Side-chain changes in a minibinder against an acid phosphatase

The target, from Oecophyllibacter saccharovorans, had this sequence: MAAVTLTVWGSVPAAGFAVPPPNVSAAMRAADAYHDSGAYQKDFDAVIAQASQYLAQQAPKVSHPAIVLDVDETVLSNWPQIHANHYGDFDHGDCSRLPAGPCGEHAWVRLAQAPVFPATRQLIRQAEAEHVAVFLLTGRHERHRADVVRNLHQQGVTGWTAFYMRPDGEHRPAASFKPEVRARIEAQGYHILETIGDQPSDLSGGHAQRGFLLPNPFYSVE

The starting design was an 83-residue minibinder: MTIEELALKNMAKTMKTLIEINKAGLTDLAVEYQKNYHKIMEKLAKKAEKGGDNEEVDEDYIDEDDIEYDKKVQKLLKKLKKQ

Co-folded model of the target and the binder:
């Protein structure tokens, strides 16, 4: 399987229209409350603040400093889709009923309306100002590049040095693929000060001086 | 407390702990701790499915092994803060 596996609290529906109710409404309401209360943003911003402080301290100490950032739940929020689908995976739905679902993965990506995390946008601007290379590294397949780049630009995110995506023929899990990309970045002469993401696969496998794990209680990826 | 309240409390505690793990620079621990959190949340979700959202539960309903693991992590972080 080349695709990133999204693990959520509820069951995945059969093909068709029906949005399955989550089997575990208490967990969904807790996730909704975490997001809607402002606690998610506060915790997210705290981790980014740590990354910002570390960047400022370490970048002057190395040649060719770089950071590597995931995209989903790191730069761009998929909350509108996640909430509309009740934390479930759906291949169908054109997202025309947002905030209600169904909102399928393909349609959501093409819509290019994922909002940015402002703290991450500012971190990218800080990196540029401090002459730190910024690499984006996503588990999304290369065929989605145009839509993801359009979403990033619409959200005021520019200035990355390179944007690496999953090759369309790459079937290994992100935990295998992403460290290899970081190793290639190092082979180009960069010193990767930070790898930043919301999933274990964004941090594991080395090839970064330090990892920063962003909160994501909404789903997990194998 | 209700299962919903426990899930929210556990989520909040986990996220605050991850902030401290990140601050300490313990990348491998952050990965392990988040995986353990997802395991706990799956268990709470299954319980809510069976017993209903408003069922009263004890705060230490979470599995004994998971509680012991968390105590070890908190002890380590406390020790590191003395630095």
């Amino acid at each position: 399987m080349a695709a990133v596996t999204l693990t959520v609290w509820g069951s995945v529906p059969a093909a068709g229209f029906a949005v399955p109710p989550p089997n575990v409404s208490a967990a969904m309401r807790a996730a909704d409350a975490y997001h809607d209360s402002g606690a998610y943003q506060k915790d997210f911003d705290a981790v980014i603040a740590q990354a910002s402080q570390y960047l400022a301290q370490q970048a002057p100490k190395v040649s060719h400093p770089a950071i590597v950032l995931d995209v989903d739940e790191t730069v761009l929020s998929n909350w509108p889709q996640i909430h509309a689908n009740h934390y479930g995976d759906f291949d169908h739905g054109d997202c025309s009923r947002l905030p209600a679902g169904p909102c399928g993965e393909h349609a959501w990506v093409r819509l290019a309306q994922a909002p940015v995390f402002p703290a991450t946008r500012q971190l990218i601007r800080q990196a540029e100002a401090e002459h730190v290379a910024v690499f984006l590294l996503t588990g999304r397949h290369e065929r989605h590049r145009a839509d993801v780049v359009r979403n990033l630009h619409q959200q005021g995110v520019t200035g990355w040095t390179a944007f690496y995506m999953r090759p369309d023929g790459e079937h290994r899990p992100a935990a295998s693929f992403k460290p290899e990309v970081r190793a290639r970045i190092e082979a180009q002469g960069y010193h990767i000060l930070e790898t930043i993401g919301d999933q274990p696969s964004d941090l594991s496998g080395g090839h970064a001086q330090r990892g920063f794990l962003l909160p994501n209680p909404f789903y997990s990826v194998e | 407390m209700t299962i919903e309240e426990l899930a929210l409390k556990n989520m909040a505690k986990t996220m605050k702990t991850l902030i401290e793990i990140n601050k300490a620079g313990l990348t491998d621990l952050a990965v392990e701790y988040q995986k353990n959190y997802h395991k706990i949340m799956e268990k709470l979700a299954k319980k809510a499915e069976k017993g209903g959202d408003n069922e009263e539960v004890d705060e230490d309903y979470i599995d004994e092994d998971d509680i012991e693991y968390d105590k070890k992590v908190q002890k380590l972080l406390k020790k590191l803060k003395k630095q």

Two binder helices covered the site. The first lay along a helical face of the target running from Ala26 to Gln50, and the second met the target's Pro200, Leu213, Pro217 and Ser220. All structures and outcomes here were computed, and none was tested experimentally.

Of the starting design and its His38 to Ile variant, the better predicted binder was the variant. Both side chains packed from the second helix against target Ser220, so a branched hydrocarbon may simply have suited that spot better than a polar ring. Binder Gln34 also traded a hydrogen bond to the backbone of target Asp198 for packing on Pro200. This variant became the working design.

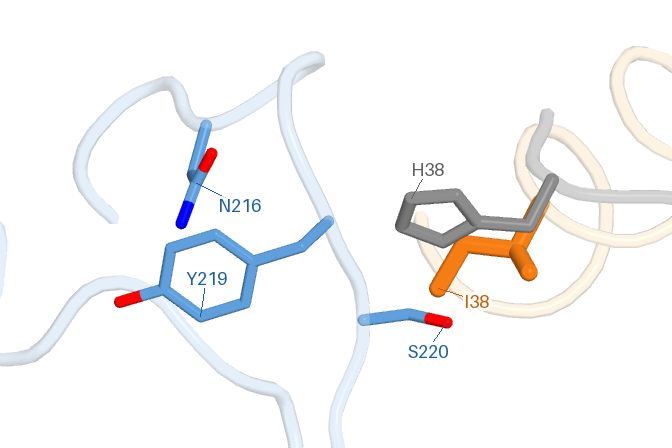
His38 to Ile near target Asn216, Tyr219 and Ser220, with the old side chain gray, the new one orange and target residues blue. Only one of the repeated predictions is pictured each time, with dashes for its possible hydrogen bonds; the description keeps to bonds found in a majority of the models.

What Tyr37 to Phe with Asp53 to Ala produced was much weaker predicted binding. Phe37, in the second helix, packed on target Pro217, which the tyrosine had only grazed. In the following loop, Ala53 packed on target Ala26 but lacked the aspartate's hydrogen bond to that residue's backbone and its salt bridge with Arg29. Those polar losses were a plausible cause, and the pair was dropped.

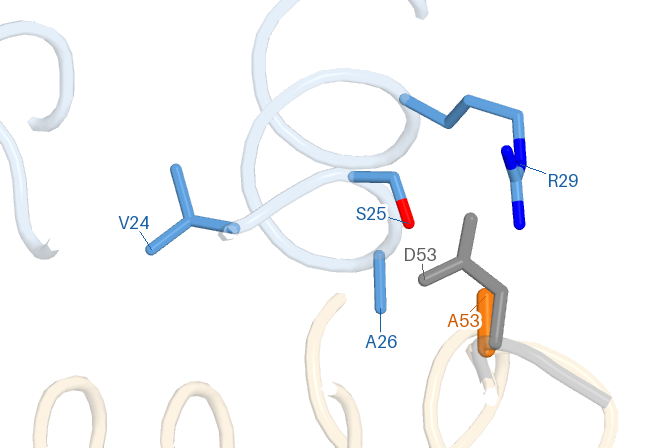
Asp53 to Ala near target Ala26 and Arg29.

Ala48 to Val, compared with the working design, was predicted to reduce affinity sharply. This second-helix alanine had skimmed target Ala26, whereas valine packed on Asn23 and made a backbone hydrogen bond to it. The added contacts did not explain the loss, though a branched side chain may have fitted the helix poorly.

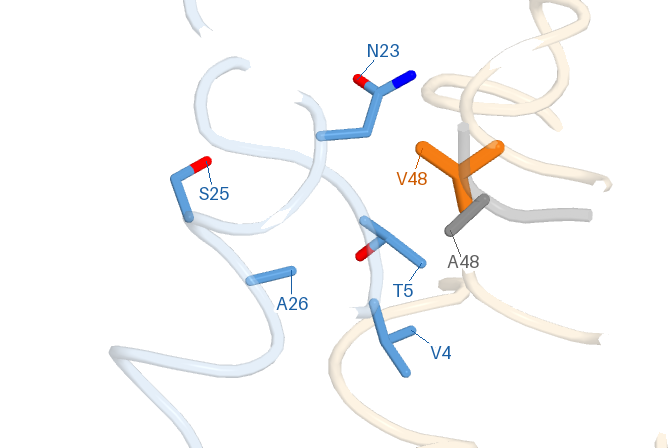
Ala48 to Val near target Asn23 and Ala26.

For Ile19 to Val with Gln34 to Tyr, predicted binding was higher. Val19, in the first helix, kept the packing on target Asp43 and Ala46 and the backbone hydrogen bond to Gln50. The binder's new Tyr34 kept contact with target Pro200 and Leu213, reached Ser220, and hydrogen-bonded to the backbone at Asn216 and Tyr219. A ring with a hydroxyl tip seemed well suited to this mix of nonpolar surface and backbone, although neither mutation was tried alone. Both were carried forward.

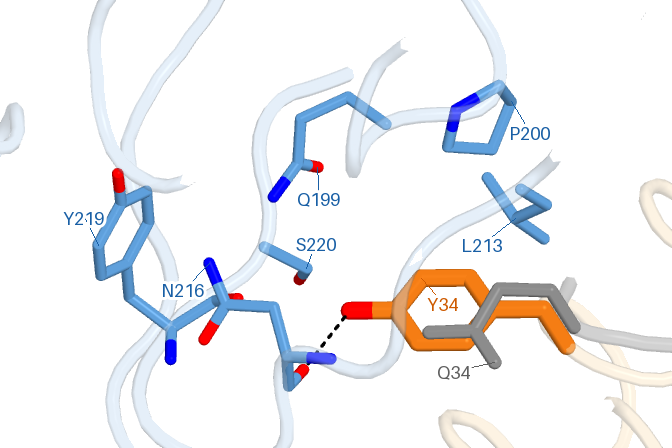
Gln34 to Tyr near target Pro200, Leu213, Asn216 and Tyr219.

The Lys23 to Arg variant behaved in the model as a binder equivalent to the working design. Either first-helix residue packed on target Gln50 and made backbone hydrogen bonds to Gln50 and Arg210, so exchanging one long cation for another changed little. Lysine stayed.

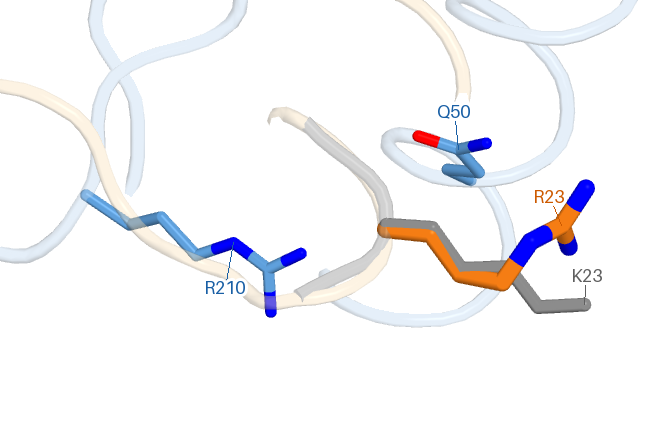
Lys23 to Arg near target Gln50 and Arg210.

Ala12 to Ile with Glu42 to Val was expected to leave affinity intact. Position 12, in the first helix, only brushed target Tyr34 either way, and position 42, in the second, moved from a glancing contact with Pro22 to one with Val8. These larger or less polar side chains apparently found little to pack against, and neither was kept.

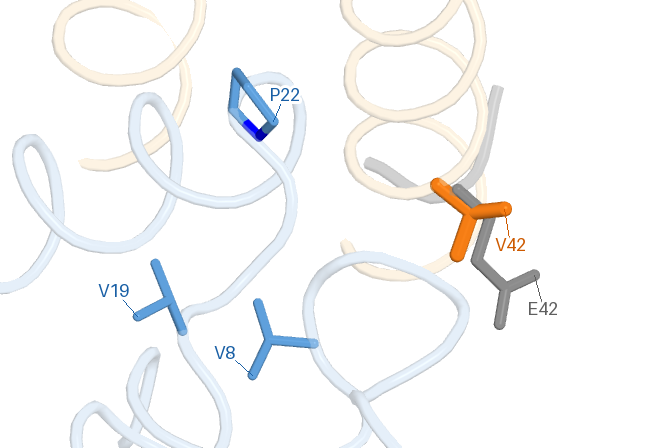
Glu42 to Val near target Val8 and Pro22.

Between the working design and the variant combining Tyr37 to Phe with Gly51 to Leu, the prediction favored the variant. Phe37 again packed on target Pro217, a natural partner for an aromatic ring. Loop position 51 had no steady target contact before or after, though leucine might have helped indirectly by restricting the loop. Both mutations joined the working design. The result also pointed to Asp53 to Ala as the likelier cause of the earlier loss, although the background had since changed.

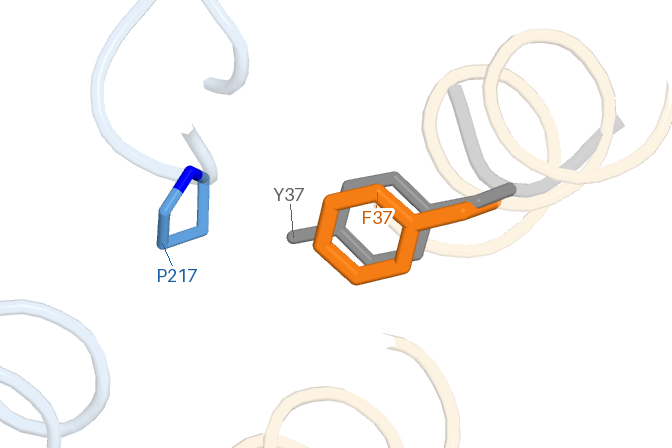
Tyr37 to Phe beside target Pro217.

What Ala7 to Asn produced was essentially unaltered predicted binding. The first-helix alanine had grazed target Ala30, and asparagine added only faint contacts with Ala26 and Ala27. Binder Asp53 regained a salt bridge with target Arg29, without evident benefit. The mutation was left out.

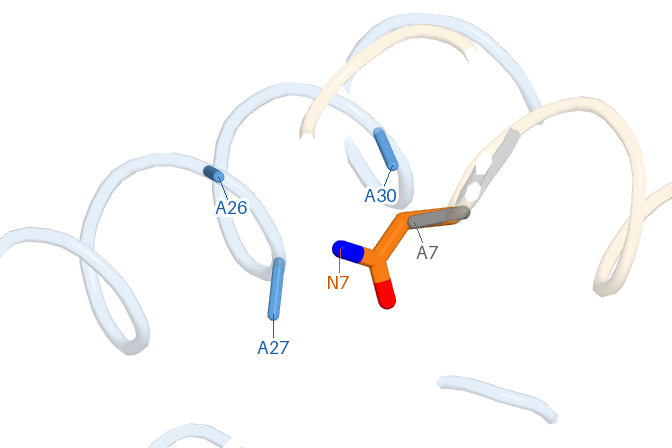
Ala7 to Asn near target Ala26, Ala27 and Ala30.

Glu49 to Pro was predicted to reduce affinity greatly. Glutamate had made only slight contact with target Asn23, and proline did the same with Pro22. Since proline lacks the amide hydrogen that helices rely on, distortion of the second helix was a likelier explanation than lost contacts.

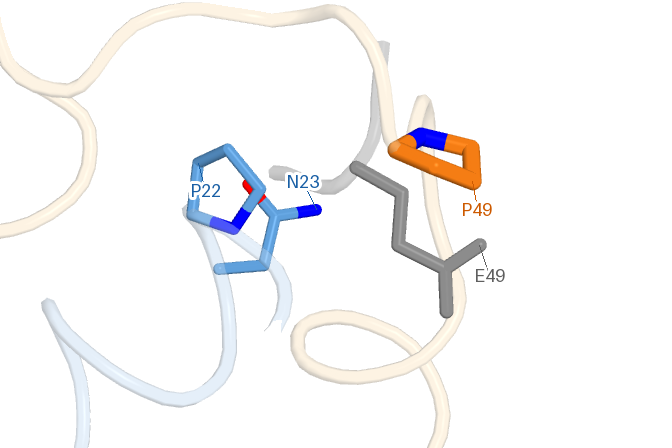
Glu49 to Pro near target Pro22 and Asn23.

For Ala24 to Glu, predicted binding held steady. The first-helix alanine had no lasting target contact, and glutamate just reached target Arg210 without forming a salt bridge. An opposite charge nearby was apparently not enough, and alanine stayed.

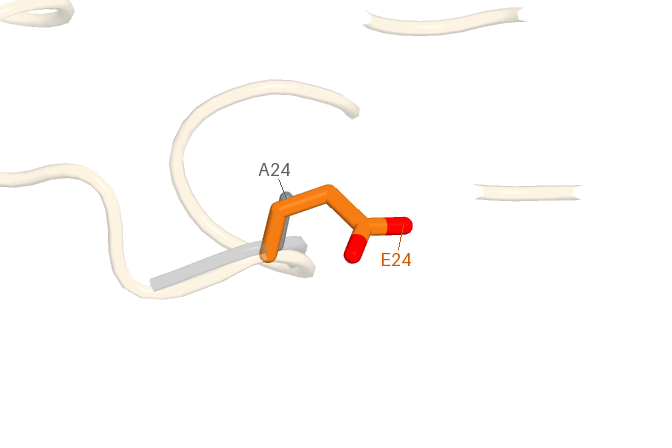
Ala24 to Glu, with no target residue close enough to be drawn.

The Val19 to Trp variant behaved in the model as a severely compromised binder. Valine had sat against target Asp43 and Ala46, but with tryptophan the binder could not be placed reliably. A spot that had accepted isoleucine and valine probably lacked room for an indole.

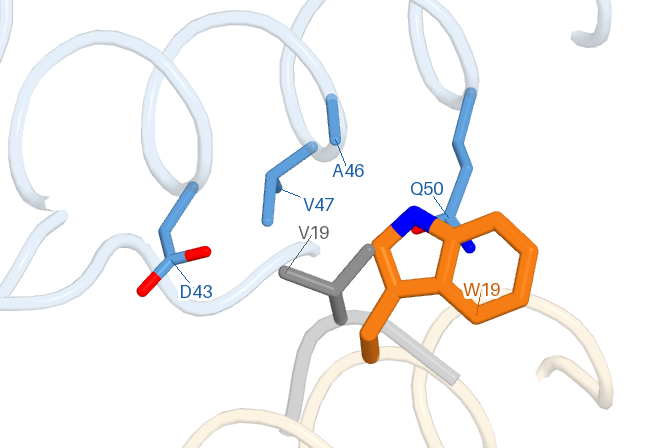
Val19 to Trp near target Asp43, Ala46, Val47 and Gln50.

Met11 to Arg with Met41 to Pro was expected to lower affinity drastically, and no dependable complex emerged. Met11 had reached from the first helix to target Trp9, Ala30, Ala31, Tyr34 and Pro217, while Met41 had packed from the second on Val8 and Trp9. Either a charge in that nonpolar patch or a proline within the helix could have been responsible.

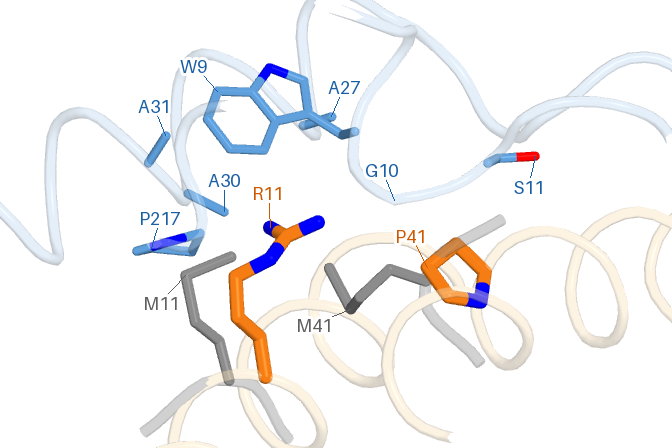
Met11 to Arg and Met41 to Pro near target Trp9, Ala30, Ala31 and Pro217.

Of the working design and the Phe37 to Glu variant, the better predicted binder was the working design. Glutamate gave up the packing on target Pro217 and found no stable replacement, while binder Leu8 lost contact with target Ala30. This supported a preference for a nonpolar ring beside the proline.

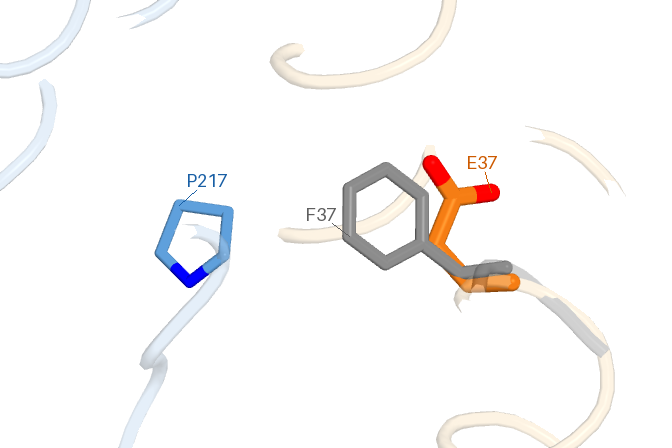
Phe37 to Glu beside target Pro217.

What Met41 to Phe produced was far weaker predicted binding. Phenylalanine still packed on target Trp9 but exchanged Val8 for Ala27. Hydrophobicity alone was evidently insufficient, and the flexible methionine may have fitted where a rigid ring could not.

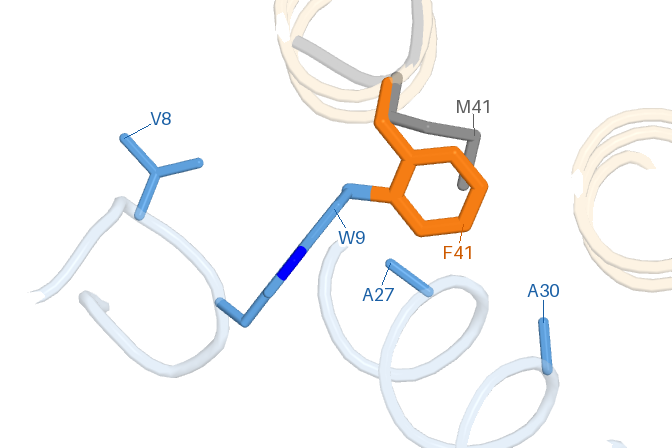
Met41 to Phe near target Val8, Trp9 and Ala27.

Met11 to Arg with Asn22 to Asp was predicted to reduce affinity severely, leaving the binder's position uncertain. Asn22, in the first helix, had packed on target Val47, Phe212 and Leu213, with hydrogen bonds involving the backbone at Arg210 and Leu213. Aspartate would add a charge there and remove a side-chain hydrogen-bond donor. Arg11 had now appeared in two heavily penalized variants, but never alone, so the blame could not be divided.

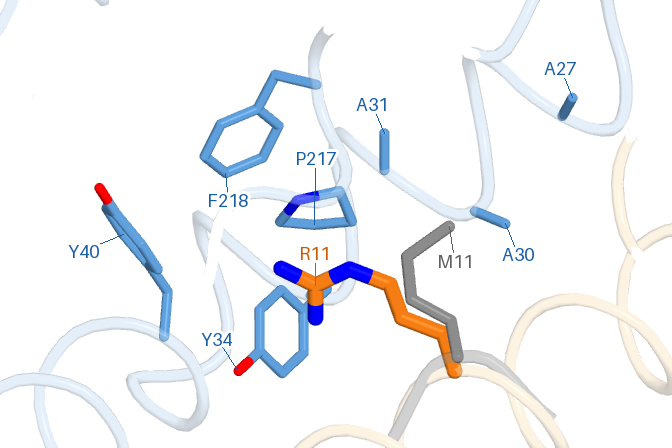
Met11 to Arg, laid onto the earlier design's pose, near target Ala30, Ala31, Tyr34 and Pro217.

For Leu8 to Glu with Asn10 to Gln, both in the first helix, predicted binding was about level. Glu8 kept leucine's packing on target Ala30 but lost Ala33 and Tyr34, and position 10 had no steady target contact in either form. Binder Val19 lost contact with target Ala46, while the salt bridge from binder Asp53 to target Arg29 returned, perhaps offsetting the losses. Neither mutation was adopted.

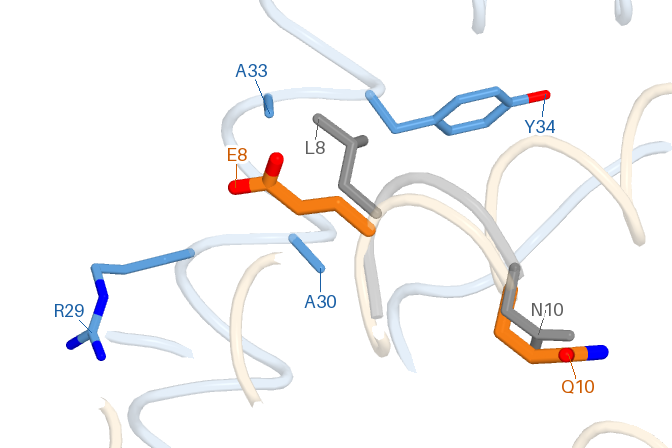
Leu8 to Glu and Asn10 to Gln near target Arg29, Ala30, Ala33 and Tyr34.

The best design overall carried Ile19 to Val, Gln34 to Tyr, Tyr37 to Phe, His38 to Ile and Gly51 to Leu. It had a confidently modelled interface and was predicted to bind far better than the starting design: MTIEELALKNMAKTMKTLVEINKAGLTDLAVEYYKNFIKIMEKLAKKAEKLGDNEEVDEDYIDEDDIEYDKKVQKLLKKLKKQ

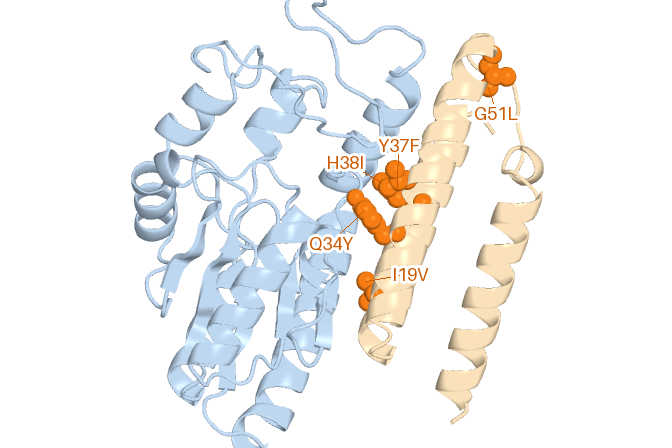
The whole final complex, with the target pale blue, the binder pale orange and side chains that differ from the start as orange spheres.

Against this target, the predictions favored closely fitted, mostly nonpolar side chains combined with hydrogen bonds to the target's backbone. On the binder's first helix, that meant Met11 in the patch between target Trp9, Tyr34 and Pro217, a modest aliphatic residue at 19, and neutral Asn22 beside target Leu213. On the second, it meant Tyr34 spanning target Pro200 and Leu213 to reach the loop backbone, Phe37 on Pro217, Ile38 on Ser220, and flexible Met41 on Val8 and Trp9. Several of these preferences rested on paired mutations.

The predictions disfavored extra bulk at binder positions 19, 41 and 48, a negative charge at 37, and proline in the second helix. More tentatively, they argued against charges at 11 or 22 and against removing Asp53. The substitutions tried at 7, 8, 10, 12, 23, 24 and 42 were tolerated but brought no predicted gain.